# Pairing a small binder with a lipoyl-binding domain

A surface that mixes acidic side chains with greasy ones poses an awkward chemical problem. Carboxylates are costly to pull away from water, while hydrocarbon groups favor being covered, and a binder has to accommodate both within a small area. The target here, a lipoyl-binding domain-containing protein from Actinomycetota, offers such a surface along its strands and loops.

Target sequence: MAEITFALPDLGEGLQEATVLEWLVAEGDFVERNAPLVEVETTKSAVELPSPQSGTISRFHADEGATLEVGAPLITFTVSDDQAGIVGTVPVEEAPARRVRLRLPED

The starting binder has 81 residues and faces the target mainly with its three strands.

Starting sequence: SPPLLHASSVFAAKQAEEAIRRLVAFARKNGYEAEGEPIGRTRDGKIRFIIRIYGFKSMAEMRAMKARLRAVAERIEREQQ

Predicted starting complex, target first:
């Protein structure tokens, strides 16, 4: 098991910070890459930040209402040793966005 | 830019699709466009999903709908107990 910490990413347009509006997931959840994690507010708009990796959420580094700078720690994941060795691998070969929508345990 | 509501909720896997439909239908009945999708799995095997609701004319209207949506989701959760 490995832990990976992701920072608030570059939001573009010269934006240097964002305020956490709402966590859309919870500590202990398993999420797939690209799942929406958190809604943040910038001076331009509210945006969803997607998960950069599949894994189990270990902890959030900011509460709702907190303002973070780009580069500040945002979220820590726990990933399996297999996932840690093959970063960015998804279970689908060709259509990851559509597979995300098919991730319900029951079909 | 027009306000957009995001909300997430957790339901047992057997009930998640129906719960999503009920929450989306609630928003649509109140005059909004809405969609829902699964986004994760909880530690105890329930499905977490997001509801997106569009068409708010003000932030106050959005906040009021968010509170109402949360109450409906909590009622659905209690029904699963």
């Amino acid at each position: 098991m490995a832990e990976i910490t992701f920072a608030l990413p570059d939001l573009g347009e010269g934006l240097q910070e964002a305020t956490v509006l709402e966590w859309l997931v919870a500590e202990g959840d398993f999420v797939e890459r690209n799942a929406p994690l958190v809604e943040v507010e910038t001076t331009k708009s509210a945006v969803e930040l997607p998960s950069p990796q599949s894994g189990t959420i270990s902890r959030f580094h900011a509460d709702e209402g907190a303002t973070l700078e780009v580069g500040a720690p945002l979220i820590t994941f726990t990933v399996s040793d297999d996932q840690a060795g093959i970063v960015g691998t998804v279970p689908v070969e060709e259509a990851p966005a559509r597979r995300v929508r098919l991730r319900l345990p029951e079909d | 830019s027009p306000p957009l509501l995001h909300a997430s909720s957790v339901f047992a896997a057997k009930q998640a699709e129906e719960a999503i439909r009920r929450l989306v239908a609630f928003a649509r009945k109140n005059g909004y466009e809405a969609e829902g999708e699964p986004i994760g799995r909880t530690r105890d095997g329930k499905i977490r999903f997001i509801i997106r609701i569009y068409g708010f004319k003000s932030m106050a209207e959005m906040r009021a709908m968010k509170a109402r949506l949360r109450a409906v989701a909590e009622r659905i959760e209690r029904e699963q107990q």

All structures and outcomes here are computed predictions, and none has been measured in an experiment. Edits always refer to the binder, and each design is made from and compared with the working design, the best one so far.

## 1. What does G40A do on the second strand?

The design ranks higher. Glycine only grazes the target's F30 and V31, whereas alanine rests against its D29. The binder shifts, bringing its I20 onto the target's L104, while its R48 stops packing against D29 but keeps their salt bridge. The added methyl may both fill space and steady the strand. G40A enters the working design.

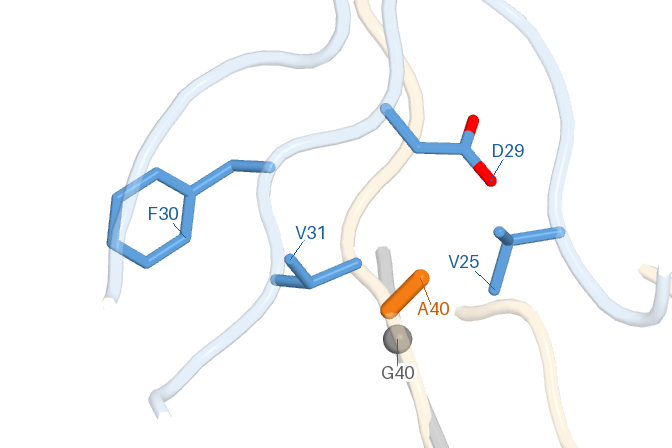
G40A beside the target's V25, D29, F30 and V31, with the old side chain gray, the new one orange and target residues blue. Only one of the repeated predictions is pictured each time, with dashes for its possible hydrogen bonds; the text follows the consensus of the predictions, so the two can differ.

## 2. How does H6K+S8T+R28E+G36A fare?

This combination is computed to be favorable, and all four edits are carried forward. Histidine packs and hydrogen-bonds against the target's E39 and E48 and touches its L24; lysine instead forms salt bridges to both glutamates. T8 settles on L24, which serine only brushes in the preceding design. E28 and A36 make little or no contact.

As the binder shifts, its P38 leaves the target's L102 and its K66 loses a salt bridge to E22. Better charge pairing and packing plausibly outweigh those losses, but no single edit can take the credit.

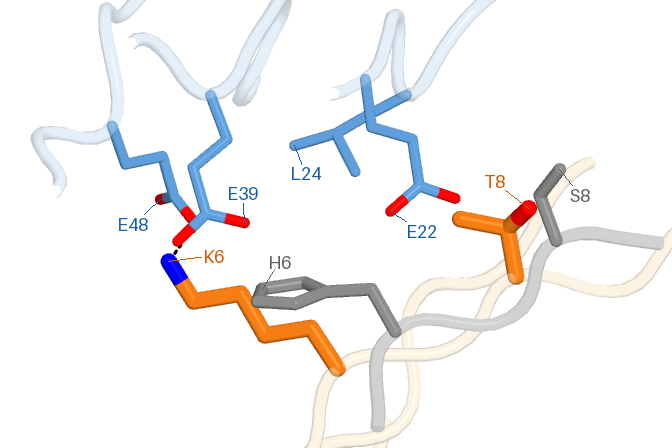
H6K and S8T with the target's E22, L24, E39 and E48.

## 3. What follows from K6E+F26Y+A36G+R48K?

The design ranks far lower, and the model cannot place it reliably on the target. K6E puts a negative charge where lysine pairs with the target's E39 and E48, so repulsion is a reasonable suspect. R48K also alters a residue that touches the target's V25 and D29, leaving the cause unresolved.

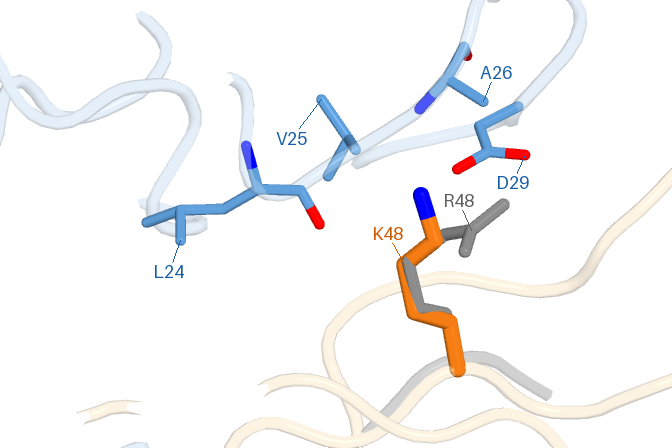
R48K laid onto the earlier design's pose, near the target's L24, V25, A26 and D29.

## 4. What happens with K6R+T8V+A16P+T42I?

These edits are computed to be strongly unfavorable, with no dependable binding arrangement. Arginine preserves the charge facing the target's E39 and E48, and valine resembles the threonine lying on its L24. Proline, however, removes a backbone hydrogen-bond donor in the binder's first helix and may disturb the fold, so the milder swaps cannot be judged separately.

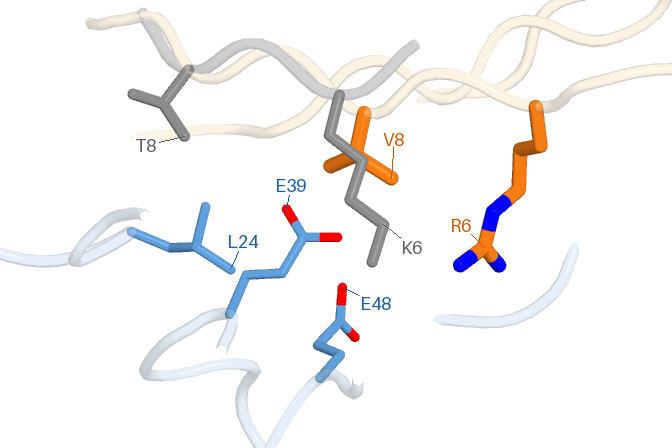
K6R and T8V overlaid on the earlier design's pose, with the target's L24, E39 and E48.

## 5. What is the effect of I20F in the first helix?

I20F ranks lower. In the working design, the isoleucine no longer touches the target consistently, and the phenylalanine does not either. The binder shifts, but the contacts do not explain the decline.

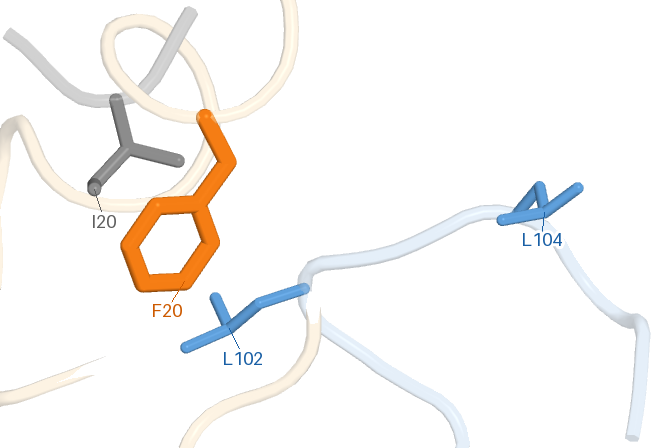
I20F with the target's L102 and L104.

## 6. Where does A36G+I39L+A40D+T42E lead?

It ranks much lower and has no well-defined placement. All four edits lie on the binder's second strand. A40 rests on the target's D29 and T42 sits close by, so acids at both positions could repel that carboxylate. Reshaping I39, which covers the target's L24, V25 and P36, may also contribute.

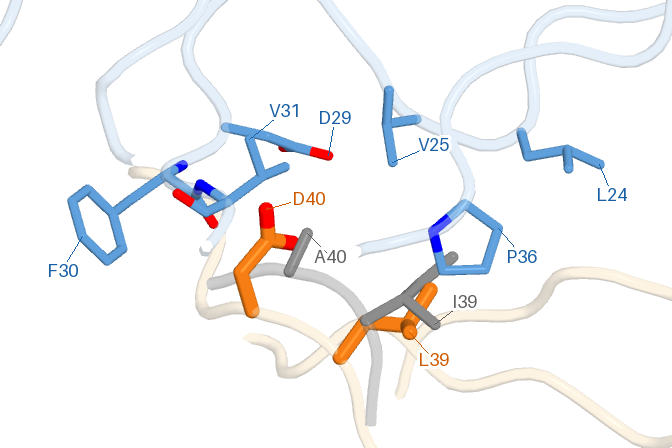
I39L and A40D laid onto the earlier design's pose, among the target's L24, V25, D29, F30, V31 and P36.

## 7. How does E37H+R41I+R52A+K66P compare?

The set is computed to be highly unfavorable, and the binder adopts a different pose. I41 keeps arginine's backbone hydrogen bond to the target's F30, which needs no particular side chain, and also packs against that residue. However, A52 cannot replace arginine's salt bridge to the target's E48, and neither H37 nor P66 makes lasting contact. The missing charge and a proline in the second helix are both plausible causes.

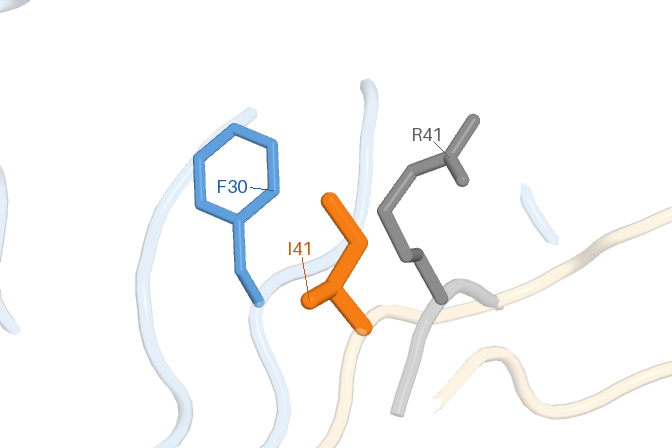
R41I beside the target's F30.

## 8. What comes of E35Q+T42N+R48H+F49S?

The design ranks far lower, and its position on the target is uncertain. Of the replaced residues, only R48 makes substantial contact, with the target's V25 and D29. Histidine is shorter and mostly uncharged, which may make it a poor substitute. F49S also removes a large hydrophobic side chain that could support the binder's own fold.

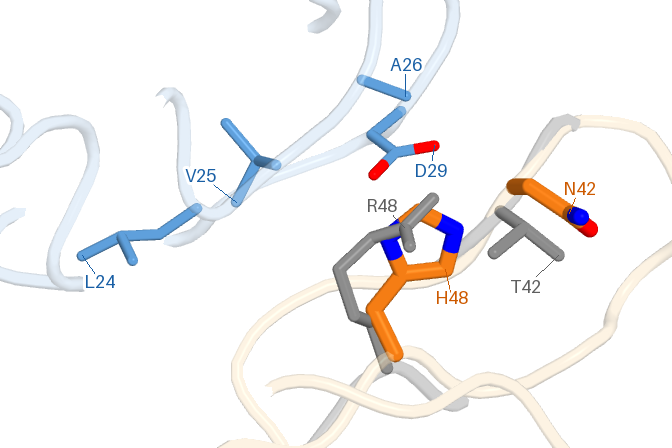
R48H and T42N with the target's L24, V25, A26 and D29.

## 9. What does E17K+A36G+I39L+R52I do?

Together these edits rank much lower, despite several new contacts in a shifted pose. L39 keeps isoleucine's contacts with the target's L24, V25 and P36 and adds A35. The binder's K17 reaches the target's P105, and its R43 meets G28. Meanwhile, R52I removes the salt bridge to the target's E48. The extra packing may not repay that loss, though the edits are not separated here.

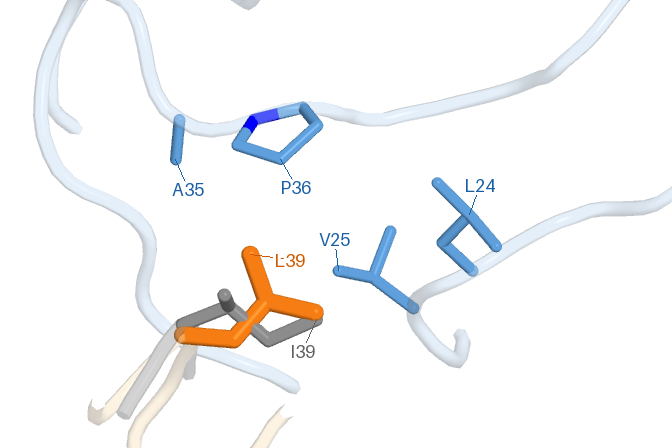
I39L among the target's L24, V25, A35 and P36.

## 10. How does R48K fare alone?

This edit is computed to be strongly unfavorable. Lysine keeps the salt bridge to the target's D29 but loses arginine's packing against V25, and the binder shifts. Positive charge alone therefore seems insufficient. Arginine's longer side chain and flat guanidinium group probably let it cover the valine while reaching the acid.

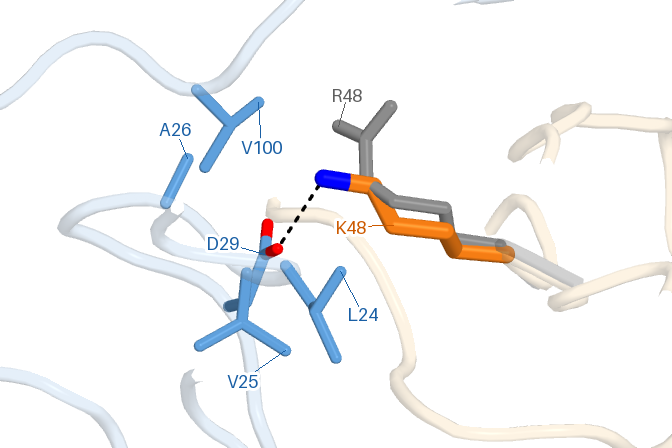
R48K with the old binder laid onto the new pose, near the target's L24, V25, A26, D29 and V100.

## 11. What does E17K do by itself?

The design ranks about the same, so the working design stays. Glutamate only skims the target's L104, and lysine finds no consistent partner in the shifted pose. This helix position seems tolerant of charge reversal, making E17K an unlikely explanation for the drop in design 9.

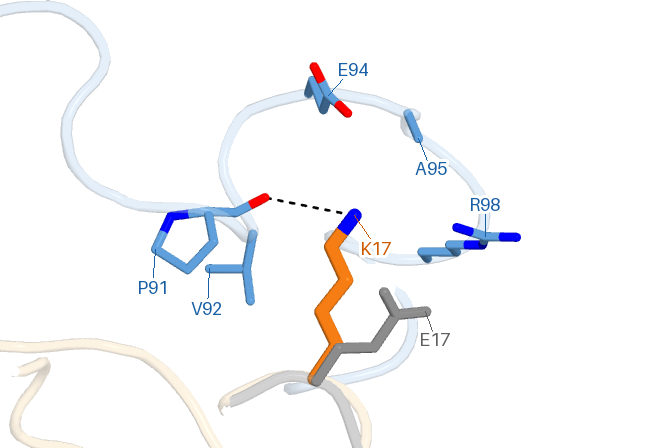
E17K with the old binder laid onto the new pose, alongside the target's P91, V92, E94, A95 and R98.

## 12. What happens with K6H+A16Q+I39L+R52Y?

The result ranks far lower. H6 hydrogen-bonds to the target's E22, E39 and E48 in place of lysine's salt bridges, and Y52 only brushes the E48 that arginine pairs with. In the shifted pose, L39 again adds the target's A35, and the binder's K66 regains its salt bridge to E22. A likely reading is that the E39 and E48 pair prefers charged partners, although the other edits could matter too.

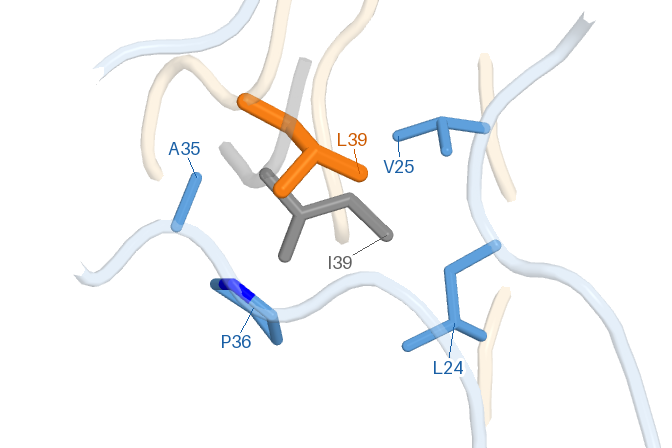
I39L with the target's L24, V25, A35 and P36.

## 13. How does E35K+I39V+A40I+R52H turn out?

It is computed to be very unfavorable, and no trustworthy pose emerges. Valine offers less surface to the target's L24, V25 and P36, while isoleucine adds bulk where alanine meets D29. Histidine is unlikely to reproduce arginine's salt bridge to the target's E48. Any of these could contribute.

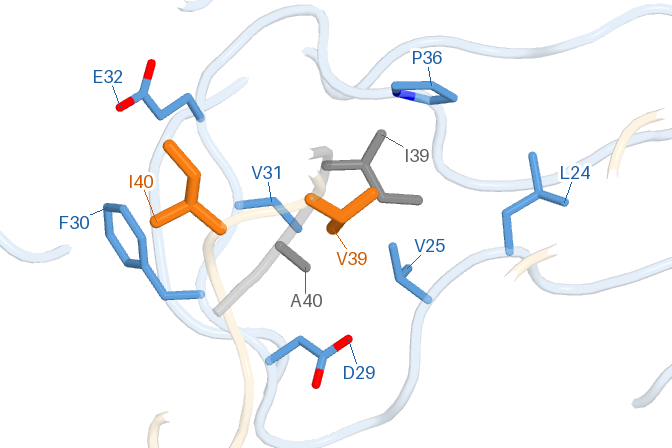
I39V and A40I overlaid on the earlier design's pose, with the target's L24, V25, D29, F30, V31, E32 and P36.

## 14. What does T8F do on the first strand?

T8F ranks lower. Like threonine, phenylalanine lies against the target's L24. The binder shifts, its K6 adds packing against the target's E48, and its K66 pairs with E22. These gains do not account for the outcome; perhaps the large ring prevents the strand from sitting as well as it does with a compact side chain.

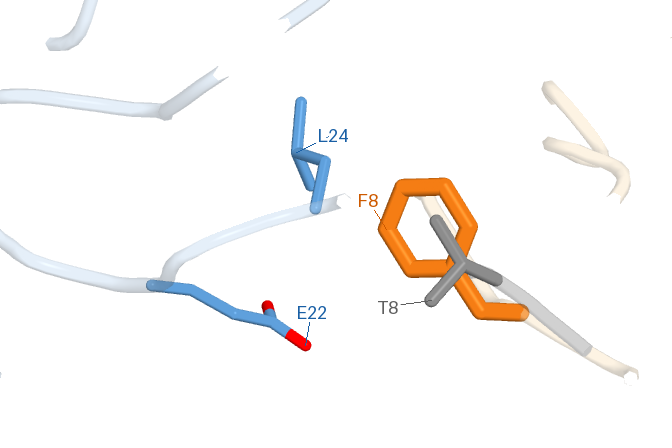
T8F with the old binder laid onto the new pose, beside the target's E22 and L24.

## 15. What follows from P2S+L5E+R48K+M65F?

This design ranks much lower. Binder positions 2, 5 and 65 have no persistent target contact before or after. K48 again keeps the salt bridge to the target's D29 and loses V25, while the shifted binder brings its E37 onto the target's P36 and its R43 onto G28. Since R48K alone causes a large drop, it may be enough to explain this one.

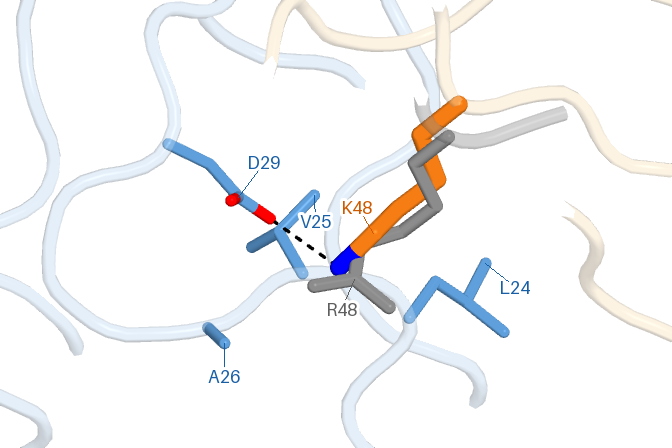
R48K near the target's L24, V25, A26 and D29.

## 16. Where does T8V+R41H+R48L+F49I lead?

The combination is computed to be strongly unfavorable, with no convincing placement. Leucine at position 48 might cover the target's V25, but it cannot form a salt bridge with D29. That fits a need for both of arginine's roles, although three other strand positions change with it.

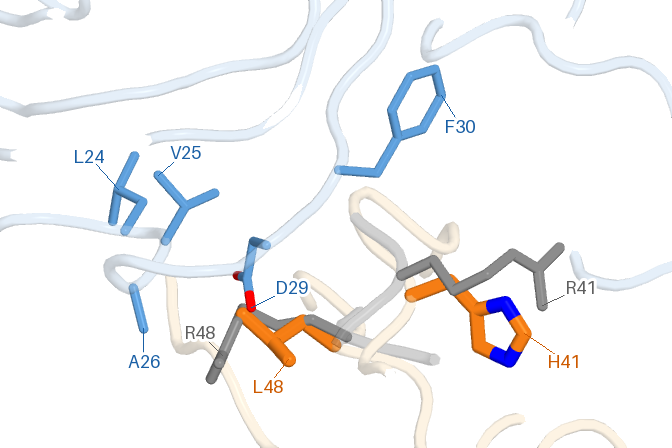
R41H and R48L laid onto the earlier design's pose, with the target's L24, V25, A26, D29 and F30.

## 17. How does K6L+T8L+E37T+A40D compare?

It ranks far lower, and the model settles on no reliable complex. K6L removes the charge that complements the target's E39 and E48, T8L adds bulk at its L24, and A40D puts an acid beside its D29. Each is a plausible liability, but their shares are unknown.

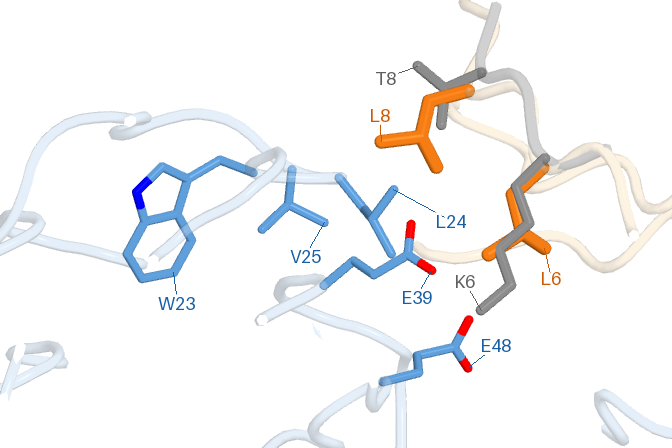
K6L and T8L overlaid on the earlier design's pose, with the target's W23, L24, V25, E39 and E48.

## 18. What does R48H do alone?

R48H ranks far lower, and this edit is enough to leave the binder without a dependable pose. Histidine probably lacks the reach and charge to engage the target's V25 and D29 as arginine does. It could by itself account for the outcome of design 8.

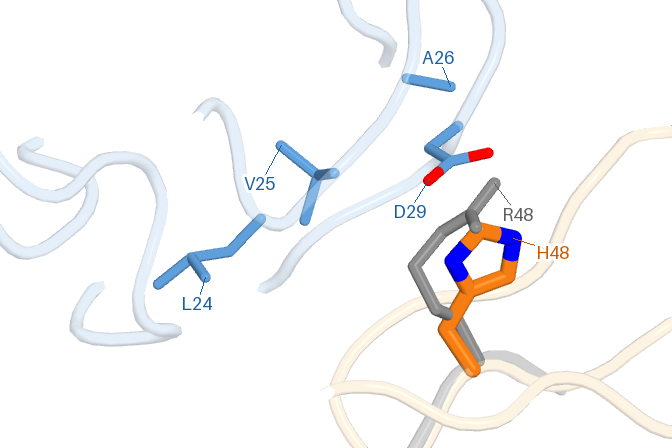
R48H laid onto the earlier design's pose, near the target's L24, V25, A26 and D29.

## What does this target want from a binder?

The best overall is design 2, which carries H6K+S8T+R28E+G36A+G40A. It ranks far higher than the start, and its interface is predicted with confidence.

Final sequence: SPPLLKATSVFAAKQAEEAIRRLVAFAEKNGYEAEAEPIARTRDGKIRFIIRIYGFKSMAEMRAMKARLRAVAERIEREQQ

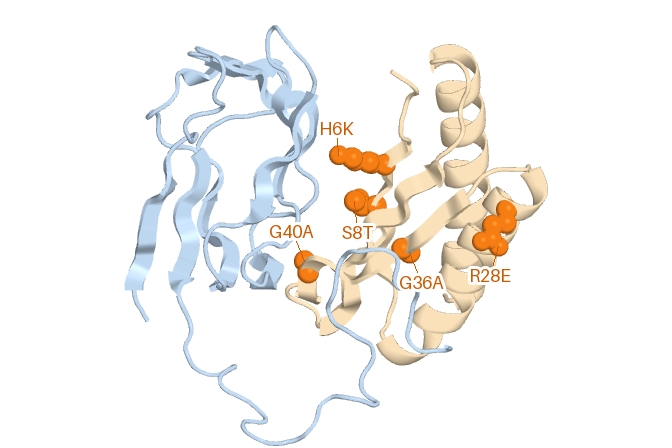
The whole final complex, with the target pale blue, the binder pale orange and side chains that differ from the start as orange spheres.

The predictions favor a hydrophobic center flanked by positive charges. The binder's T8, I39 and I50 cover the target's L24, with I39 extending to V25 and P36. Compact threonine is preferred to phenylalanine at position 8. On the second strand, alanine is preferred to glycine at position 40, against the target's D29, and the backbone of R41 hydrogen-bonds to the target's F30.

The clearest preference is for arginine at binder position 48, where it both covers the target's V25 and pairs with D29; lysine and histidine each rank far lower. The predictions also favor K6 facing the target's E39 and E48, and R52 facing that same E48, although this evidence comes from combined edits.

They argue against replacing R48 or putting phenylalanine at position 8 or 20. More tentatively, they discourage acids facing the target's carboxylates, prolines in the binder's helices, and trading the charges at positions 6 and 52 for extra packing.